The surface this antibody Fv covers has three parts: a helix mixing acidic and hydrophobic side chains, a pair of aromatic residues on a strand, and a proline-rich tail ending in tyrosine. It belongs to an Activator of Hsp90 ATPase 1 family protein.

Target sequence: MAQEPVFQYTHVEAGLVENVVLRPTESSETYPSGWKYTLHLGTLEDLTLVRFDNAHEDTKGHEHHTAAGDVDDVTFPGMEELLVDFWASADEYWEAVGGDPPRPY

Starting Fv: VH: EVQLVQSGAEVKKPGESLKISCKGSGYDFTSSFIGWVRQMPGKGLEWMGYILPGSSRTRYSEKFKVQVTISADKSISTAYLQWSSLKASDTAMYYCARRTGPLNDIPAYDVWGQGTLVTVSS VL: DIVMTQTPLSLSVTPGQPASISCRSSQSVTDEVWGKGLHWYLQKPGQSPQLLIYEASNRFSGVPDRFSGSGSGTDFTLKISRVEAEDVGVYYCMQNLRSPHTFGQGTKVEIK

Folding the sequences together gives this model.
């Protein structure tokens, strides 16, 4: 079963919202990776710019959503690597609006 | 024991290329960041950027973004710092340093290489 | 860029006496998610930097308990309760909460 979030935050700046939720889970049929996560960058008007999630890992795997509305399956590289990949994608948008979210690596 | 071992000192002329190395051992090289830090003669420390070797993802300080290339070869647990055309102002000590990923409990560079002195003069 | 300002830039200390080094940042380096992105390093003469204190107050493995750190927001302090000969070198504070990561200009500690 999913546990309480081990790590989560929301950062709002310059019209963008970055929301990250990571929950370690027992590795199972529902979450073979051992994680339940949502990594999201969008606008205050609810437009998704970048999203990675595995809400339905057992049936849909690891999804990547783009600003164009595409939904791609991605190979899970590990939670740390996926988080870094998400930040890299999100930072292109943050730079465009002059935002500066914390990045402690 | 976690170690970072850097390549030896270099004496170069302006305009020459250079690639220096940092070999990691004693830990999972692909899951930790390798950062590069410059120390100009008699000066303090400057963060240049990092690589996450598992994905080859890099991030640069804007000051260094077009001056150097950071790369890694994970098959030999080695990170690199590279110039295509050295300038005299690149004369400095260059350190590599390791930090674990963002979800670990020590969010700081905890292991440092011994440094590589690069001297660029006509 | 976040500017890290250390004071003093140089300290001459009688062995066995305390030392205190201040680090002030141009904007907050404390975050409710990431904690205190402020760390202290020592560079002994002729050596690489070594981690002393991470997240403002946590001693790194092997660091003697005469070293302590404190602070939050923009004001941080490193204290050495009793300075020993092996403590000479240049002390740097460093923030990694925001890119680019930045160091203070360093505080040289000498024995007099």
């Amino acid at each position: 079963m999913a546990q309480e979030p081990v790590f989560q935050y929301t950062h709002v700046e310059a019209g963008l919202v970055e929301n990250v939720v990571l929950r370690p889970t027992e590795s199972s049929e529902t979450y073979p990776s051992g994680w339940k996560y949502t990594l999201h960058l969008g606008t205050l008007e609810d437009l998704t710019l970048v999203r990675f999630d595995n809400a339905h890992e057992d049936t849909k795997g690891h999804e990547h959503h783009t600003a164009a509305g595409d939904v791609d399956d991605v190979t899970f590289p590990g939670m740390e690597e996926l988080l870094v990949d998400f930040w890299a994608s999100a930072d292109e948008y943050w730079e465009a609006v002059g935002g500066d979210p914390p990045r402690p690596y | 024991e976690v170690q970072l071992v850097q390549s030896g000192a270099e004496v170069k002329k302006p305009g020459e290329s250079l690639k220096i190395s940092c070999k990691g051992s004693g830990y999972d090289f692909t899951s930790s960041f390798i950062g590069w830090v410059r120390q100009m003669p008699g000066k303090g420390l400057e963060w240049m950027g990092y690589i996450l070797p598992g994905s080859s993802r890099t991030r640069y300080s804007e000051k260094f973004k077009v001056q150097v290339t950071i790369s890694a070869d994970k098959s030999i647990s080695t990170a690199y710092l590279q110039w295509s055309s050295l300038k005299a102002s690149d004369t400095a000590m260059y350190y590599c340093a390791r930090r674990t990923g963002p979800l670990n409990d020590i969010p700081a560079y905890d292991v440092w290489g011994q440094g590589t002195l690069v001297t660029v003069s006509s | 860029d976040i500017v890290m300002t250390q004071t003093p830039l140089s300290l001459s200390v009688t062995p066995g006496q305390p030392a205190s080094i201040s680090c002030r940042s141009s904007q907050s380096v404390t975050d409710e998610v990431w904690g205190k992105g402020l760390h202290w390093y020592l560079q002994k003469p002729g050596q690489s930097p070594q981690l002393l204190i991470y997240e403002a107050s946590n001693r790194f493995s092997g660091v003697p308990d005469r070293f302590s750190g404190s602070g939050s927001g923009t004001d941080f302090t490193l204290k050495i309760s009793r300075v020993e000969a092996e403590d000479v070198g240049v002390y740097y504070c460093m923030q990694n909460l925001r890119s680019p990561h930045t160091f203070g200009q360093g505080t040289k500690v000498e024995i007099k």

Binder residues are marked VH or VL, and unmarked residues are the target's. Numbering runs sequentially along each chain. Every structure here, like every gain, loss or tie, is computed rather than measured. Each variant is built on and compared with the reference, the best design up to that point.

Problem: What does VH G54R/R57K with VL V33M do? VH G54 grazes E81, VH R57 lies against V84 and A88 and forms a salt bridge with D85, and VL V33 touches F7 and Y9.

Solution: Predicted binding is about the same, so the starting Fv remains the reference. VH R54 takes over the D85 bridge and reaches P77 and E81, while VH K57 keeps only A88 and VL M33 only Y9. Gains and losses may cancel.

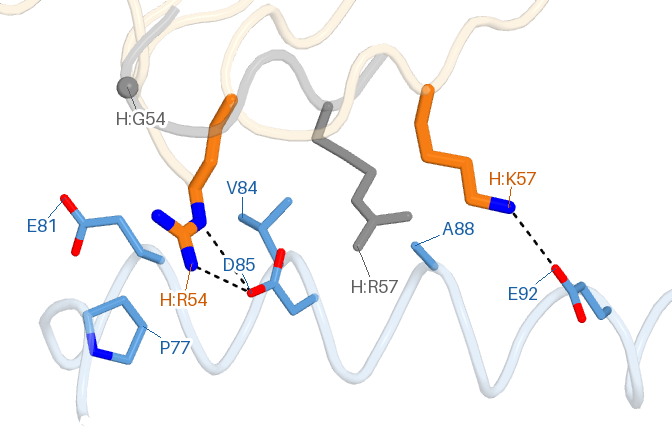
VH G54R/R57K near E81, D85 and A88, with old side chains gray, new ones orange and target residues blue. Each close-up shows one of several predicted models, with close polar atoms joined by dashes; the text counts only contacts that most of the models share.

Problem: How does VH G101D with VL L97I/H101Y fare? VH G101 skims E80, VL L97 touches P102 and pairs backbones with R103, and VL H101 contacts Y105 and hydrogen-bonds to its backbone.

Solution: It comes out behind in the prediction. No reliable pose emerges, but an aspartate near E80 could be repelled.

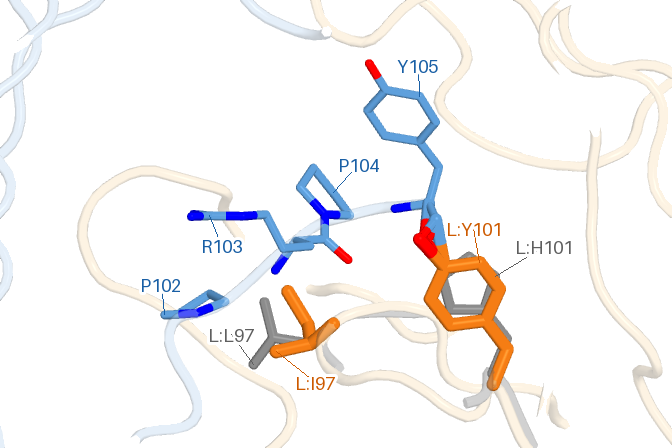
VL L97I/H101Y beside P102, R103, P104 and Y105.

Problem: What follows from VH T100P, where the threonine has no consistent contact with the target?

Solution: Predicted binding is stronger, and this variant becomes the reference. The proline has no consistent contact either, so contacts do not explain the gain. Its ring may stiffen CDR-H3 in a useful shape.

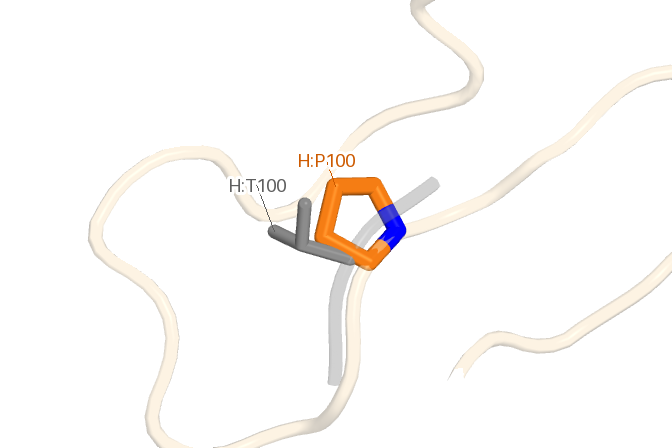
VH T100P, with no target residue close enough to draw.

Problem: What about VH S55K/R99W with VL W34L/R98K? VH S55 touches E81, and VH R99 meets Y105 and the P104 backbone. VL W34 rests against F7, W87, P102 and P104, and VL R98 forms a salt bridge with D100.

Solution: Predicted binding is far weaker, and the pose is uncertain. Leucine probably cannot span the surface that tryptophan covers, though any of the four replacements may contribute.

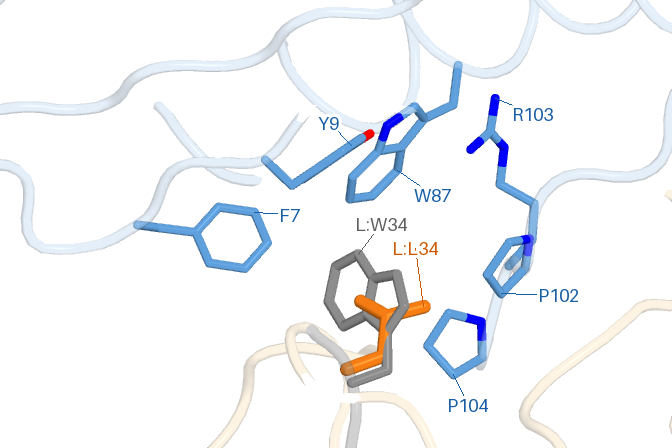
VL W34L, overlaid on the reference pose, among F7, Y9, W87, P102 and P104.

Problem: Where does VL D31V/W34Y/N96W rank? VL W34 spans F7, W87, P102 and P104, while VL D31 brushes P102 and VL N96 lightly meets R103 through Y105.

Solution: The prediction puts it behind the reference, without a dependable pose. Tyrosine may cover too little of the patch, or the new tryptophan may crowd the tail.

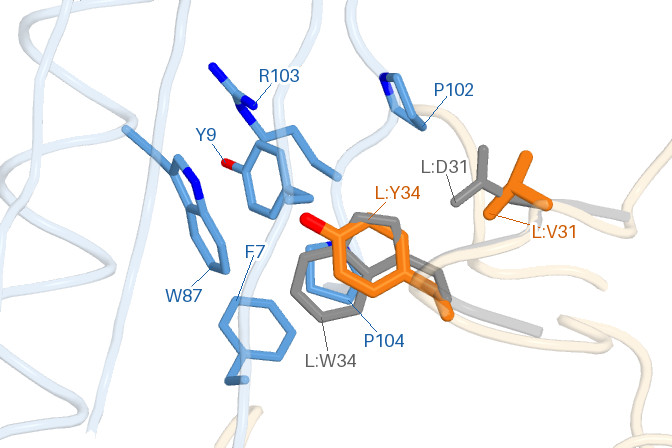
VL D31V/W34Y near F7, Y9, W87 and P102.

Problem: What happens with VH Y50K/R57Y/G101S and VL L97V? VH Y50 leans on Y105, VH R57 engages V84, D85 and A88, VH G101 skims E80, and VL L97 meets P102 and R103.

Solution: This variant falls far behind in the prediction. Its contacts cannot be assigned, but tyrosine cannot preserve the D85 salt bridge, one plausible cost among several.

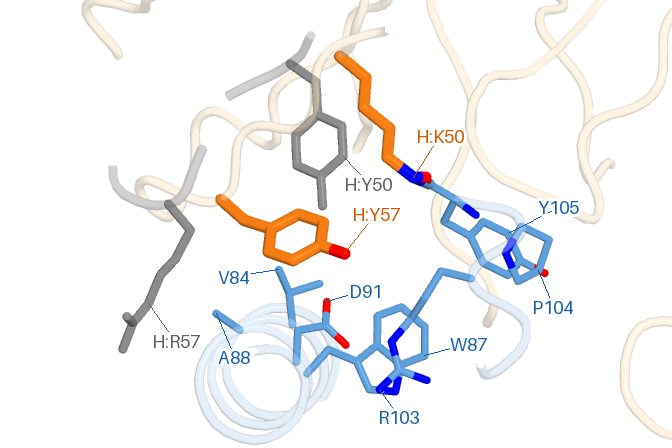
VH Y50K/R57Y with V84, A88, D91 and Y105.

Problem: Does VH R99K matter? The arginine hydrogen-bonds to the P104 backbone and lies against Y105.

Solution: Predicted binding is essentially level, and the reference keeps its arginine. Lysine makes both contacts, suggesting that neither needs arginine's broad charged tip. Elsewhere, VH S55 loses touch with E81.

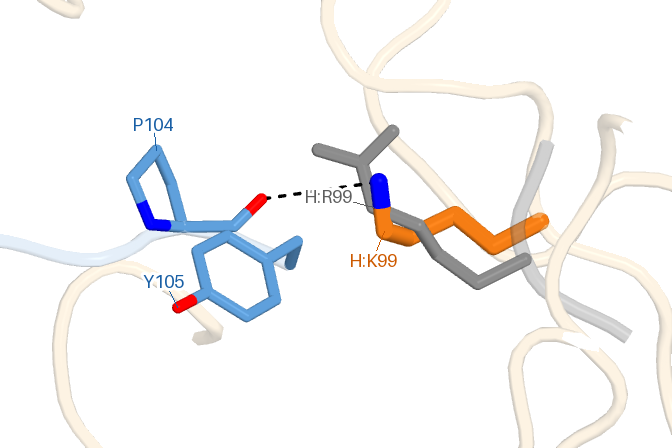
VH R99K next to P104 and Y105.

Problem: How does VH R99Q/N104S with VL G37Q compare? VH R99 engages P104 and Y105, VH N104 now only grazes E80, and VL G37 has no regular partner.

Solution: It comes out far ahead in the prediction, and all three replacements carry forward. VL Q37 reaches P104, VH Q99 keeps Y105 but drops the P104 bond, and VH S104 still grazes E80. Y105 gains hydrogen bonds from VH Y50 and the backbones of VH P100 and VH G101, although VL H101 releases it and VL W34 leaves P102. A better-seated tail may explain the gain, which cannot be assigned to one replacement.

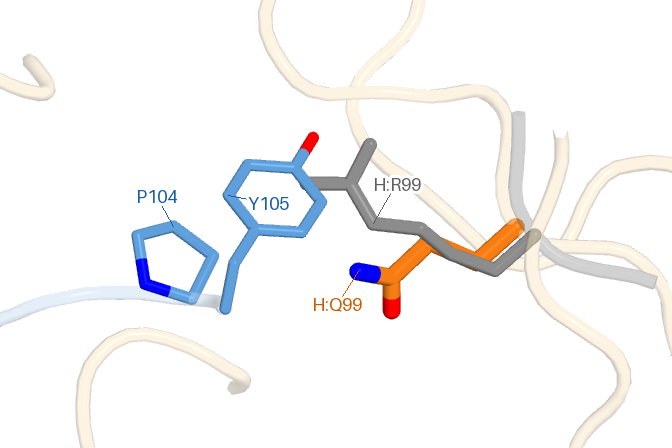
VH R99Q beside P104 and Y105.

Problem: What is the effect of VH S55F? In the reference, this serine's backbone hydrogen-bonds to E81.

Solution: Predicted binding is weaker. The ring contacts P77 and E81, but the hydrogen bond disappears. Nonpolar bulk seems a poor trade at this acidic edge.

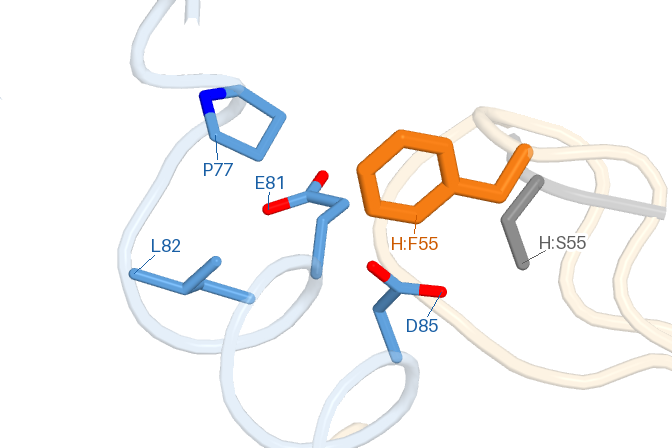
VH S55F near P77, E81, L82 and D85.

Problem: What comes of VH F33T/P102V/L103R? VH F33 touches V84 and Y105, VH P102 sits against E80, L83, W87 and Y105, and VH L103 nestles among L22, W35, M79, E80 and L83.

Solution: Predicted binding is much weaker, with no trustworthy pose. Arginine would bring charge into a largely hydrophobic hollow, and removing the proline may loosen the loop.

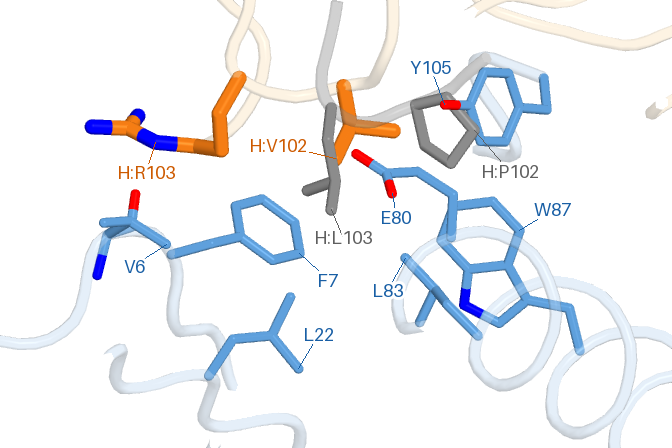
VH P102V/L103R with L22, E80, L83, W87 and Y105.

Problem: How does VH S31H with VL N96F/H101L do? VH S31 brushes E80, VL N96 lightly meets R103 and P104, and VL H101 hydrogen-bonds to the P104 backbone.

Solution: It ends up behind in the prediction. VH H31 bonds to E81, VH Q99 bonds to Y105 and VL F96 contacts P104. However, VL L101 has no lasting contact, and the backbone bonds from CDR-H3 to Y105 and from VH S55 to E81 vanish. These losses may outweigh the additions.

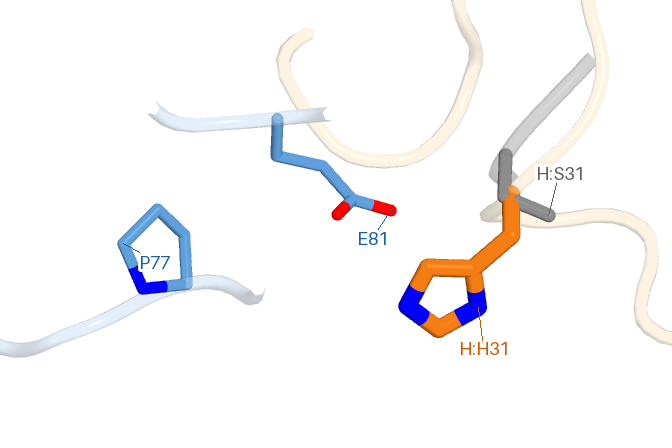
VH S31H beside P77 and E81.

Problem: What does VH F33L/Y50R/L52F/L103V change? VH F33 touches V84 and Y105, VH Y50 bonds to the Y105 backbone, VH L52 meets E81 and V84, and VH L103 occupies the hollow around M79 and L83.

Solution: Predicted binding is stronger, making this the reference. VH F52 extends across E80, E81 and V84, and VH R50 retains the Y105 bond. VH L33 keeps only Y105, while VH V103 touches just M79 and E80, adding a backbone bond to the latter. Nearby hydrogen bonds also rearrange. Broader helix coverage and positive charge near the end of the target chain may help, but neither is tested alone.

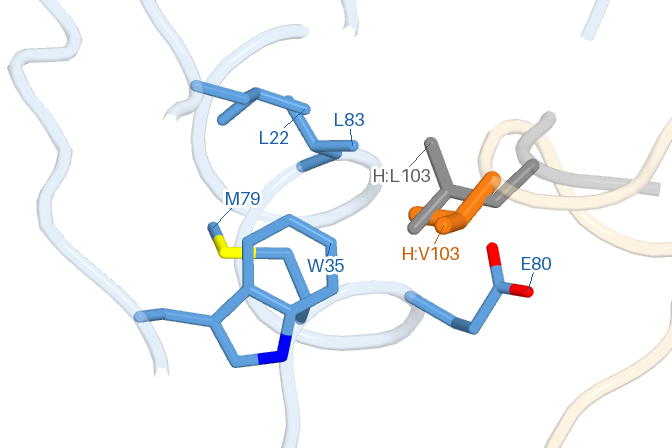
VH L103V with L22, W35, M79, E80 and L83.

Problem: Where does VH L33I/G101N/P107E with VL L97N land? VH L33 contacts Y105, VH G101 skims E80 and Y105, VH P107 grazes Y105, and VL L97 meets P102 and R103.

Solution: It lands far behind in the prediction, and its placement is unresolved. Replacing both a glycine and a proline could reshape CDR-H3 around Y105.

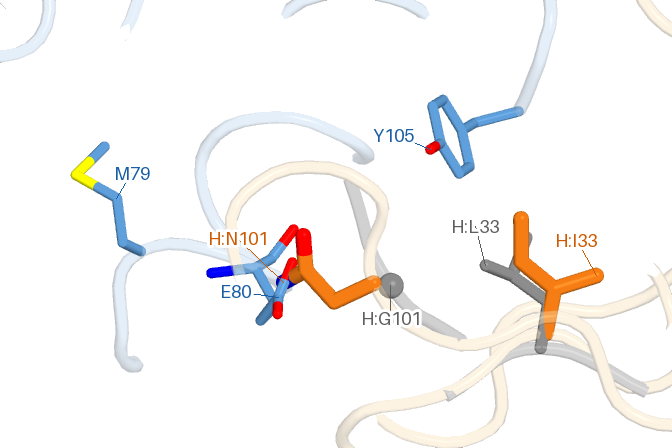
VH L33I/G101N, overlaid on the reference pose, near M79, E80 and Y105.

Problem: What about VH F52A/S104Y with VL V33L? VH F52 covers E80, E81 and V84, VH S104 brushes E80, and VL V33 touches F7 and Y9.

Solution: Predicted binding is weaker. VH Y104 gains a hold on E80, but VH A52 hardly reaches the helix, VL L33 loses F7, and VH R57 loses V84 and its D85 bridge. Removing the ring may unsettle CDR-H2.

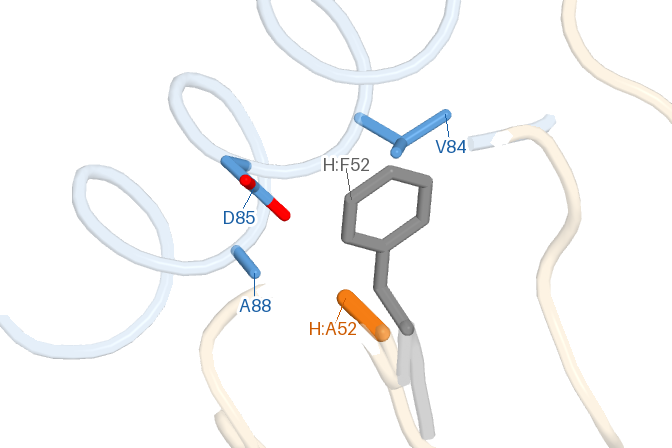
VH F52A near V84, D85 and A88, with the reference binder overlaid on the variant's pose.

Problem: How does VH R50Y/F52L/P102F with VL R98Y fare? VH R50 bonds to Y105, VH F52 covers E80, E81 and V84, VH P102 fits against E80, L83, W87 and Y105, and VL R98 pairs with D100.

Solution: The prediction places it far behind and offers no firm pose. Two replacements restore residues tolerated earlier, so crowding by VH F102 and loss of the D100 salt bridge are likelier causes.

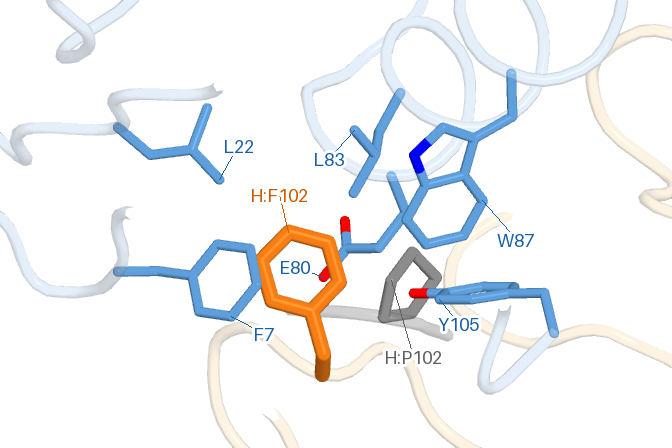
VH P102F among E80, L83, W87 and Y105.

Problem: What does VH L33F do alone? The leucine touches only Y105.

Solution: The prediction is roughly a tie, so leucine stays. Phenylalanine adds V84, while other contacts with the tail come and go. Either hydrophobic side chain appears adequate.

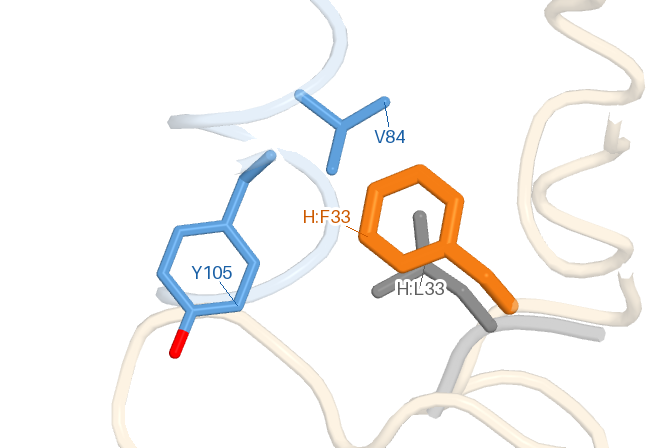
VH L33F beside V84 and Y105.

Problem: What does VH V103A do? The valine touches M79 and E80, and its backbone bonds to E80.

Solution: Predicted binding is weaker. Alanine keeps both interactions with E80 but loses M79, suggesting that hydrophobic reach matters here.

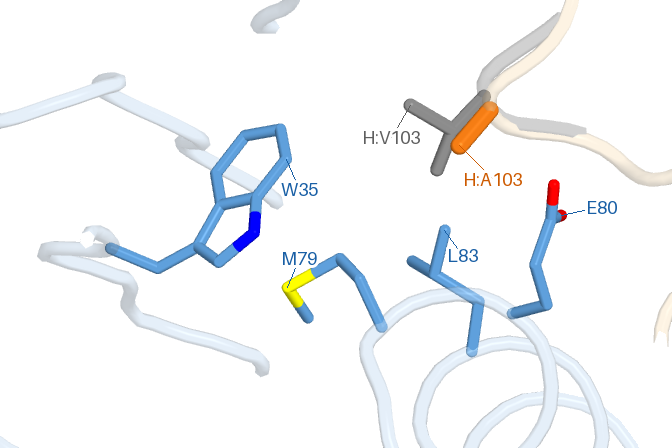
VH V103A with W35, M79, E80 and L83.

The best design overall carries VH F33L/Y50R/L52F/R99Q/T100P/L103V/N104S and VL G37Q. Its predicted binding is far stronger than the start's, and its interface is modelled with confidence.

Final Fv: VH: EVQLVQSGAEVKKPGESLKISCKGSGYDFTSSLIGWVRQMPGKGLEWMGRIFPGSSRTRYSEKFKVQVTISADKSISTAYLQWSSLKASDTAMYYCARQPGPVSDIPAYDVWGQGTLVTVSS VL: DIVMTQTPLSLSVTPGQPASISCRSSQSVTDEVWGKQLHWYLQKPGQSPQLLIYEASNRFSGVPDRFSGSGSGTDFTLKISRVEAEDVGVYYCMQNLRSPHTFGQGTKVEIK

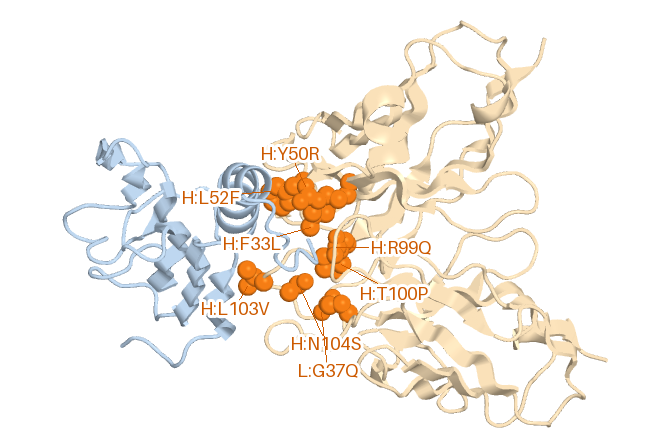
The final complex, with the target pale blue, the binder pale orange and side chains that differ from the start as orange spheres.

The predictions favor a binder that holds both helix and tail. Along the helix, that means a large hydrophobic residue at VH 52, a compact proline at VH 102, and enough aliphatic side chain at VH 103 to reach M79, with proline at VH 100 probably supporting the loop. Arginines at VH 57, VH 59 and VL 98 answer the acids D85, D91 and D100.

Around the tail, they favor leucine or phenylalanine at VH 33 against Y105, hydrogen-bonding side chains at VH 50, VH 99 and VL 101, glutamine at VL 37 beside P104, and leucine at VL 97 against P102. VL W34 links the tail's prolines to F7, Y9 and W87, helped on the strand by VL V33.

The clearest things to avoid are phenylalanine at VH 55 and alanine at VH 103, each tested alone. Combined replacements also argue, less directly, against shrinking VL W34, replacing VH G101 or VH P102, and putting charge at VH 103.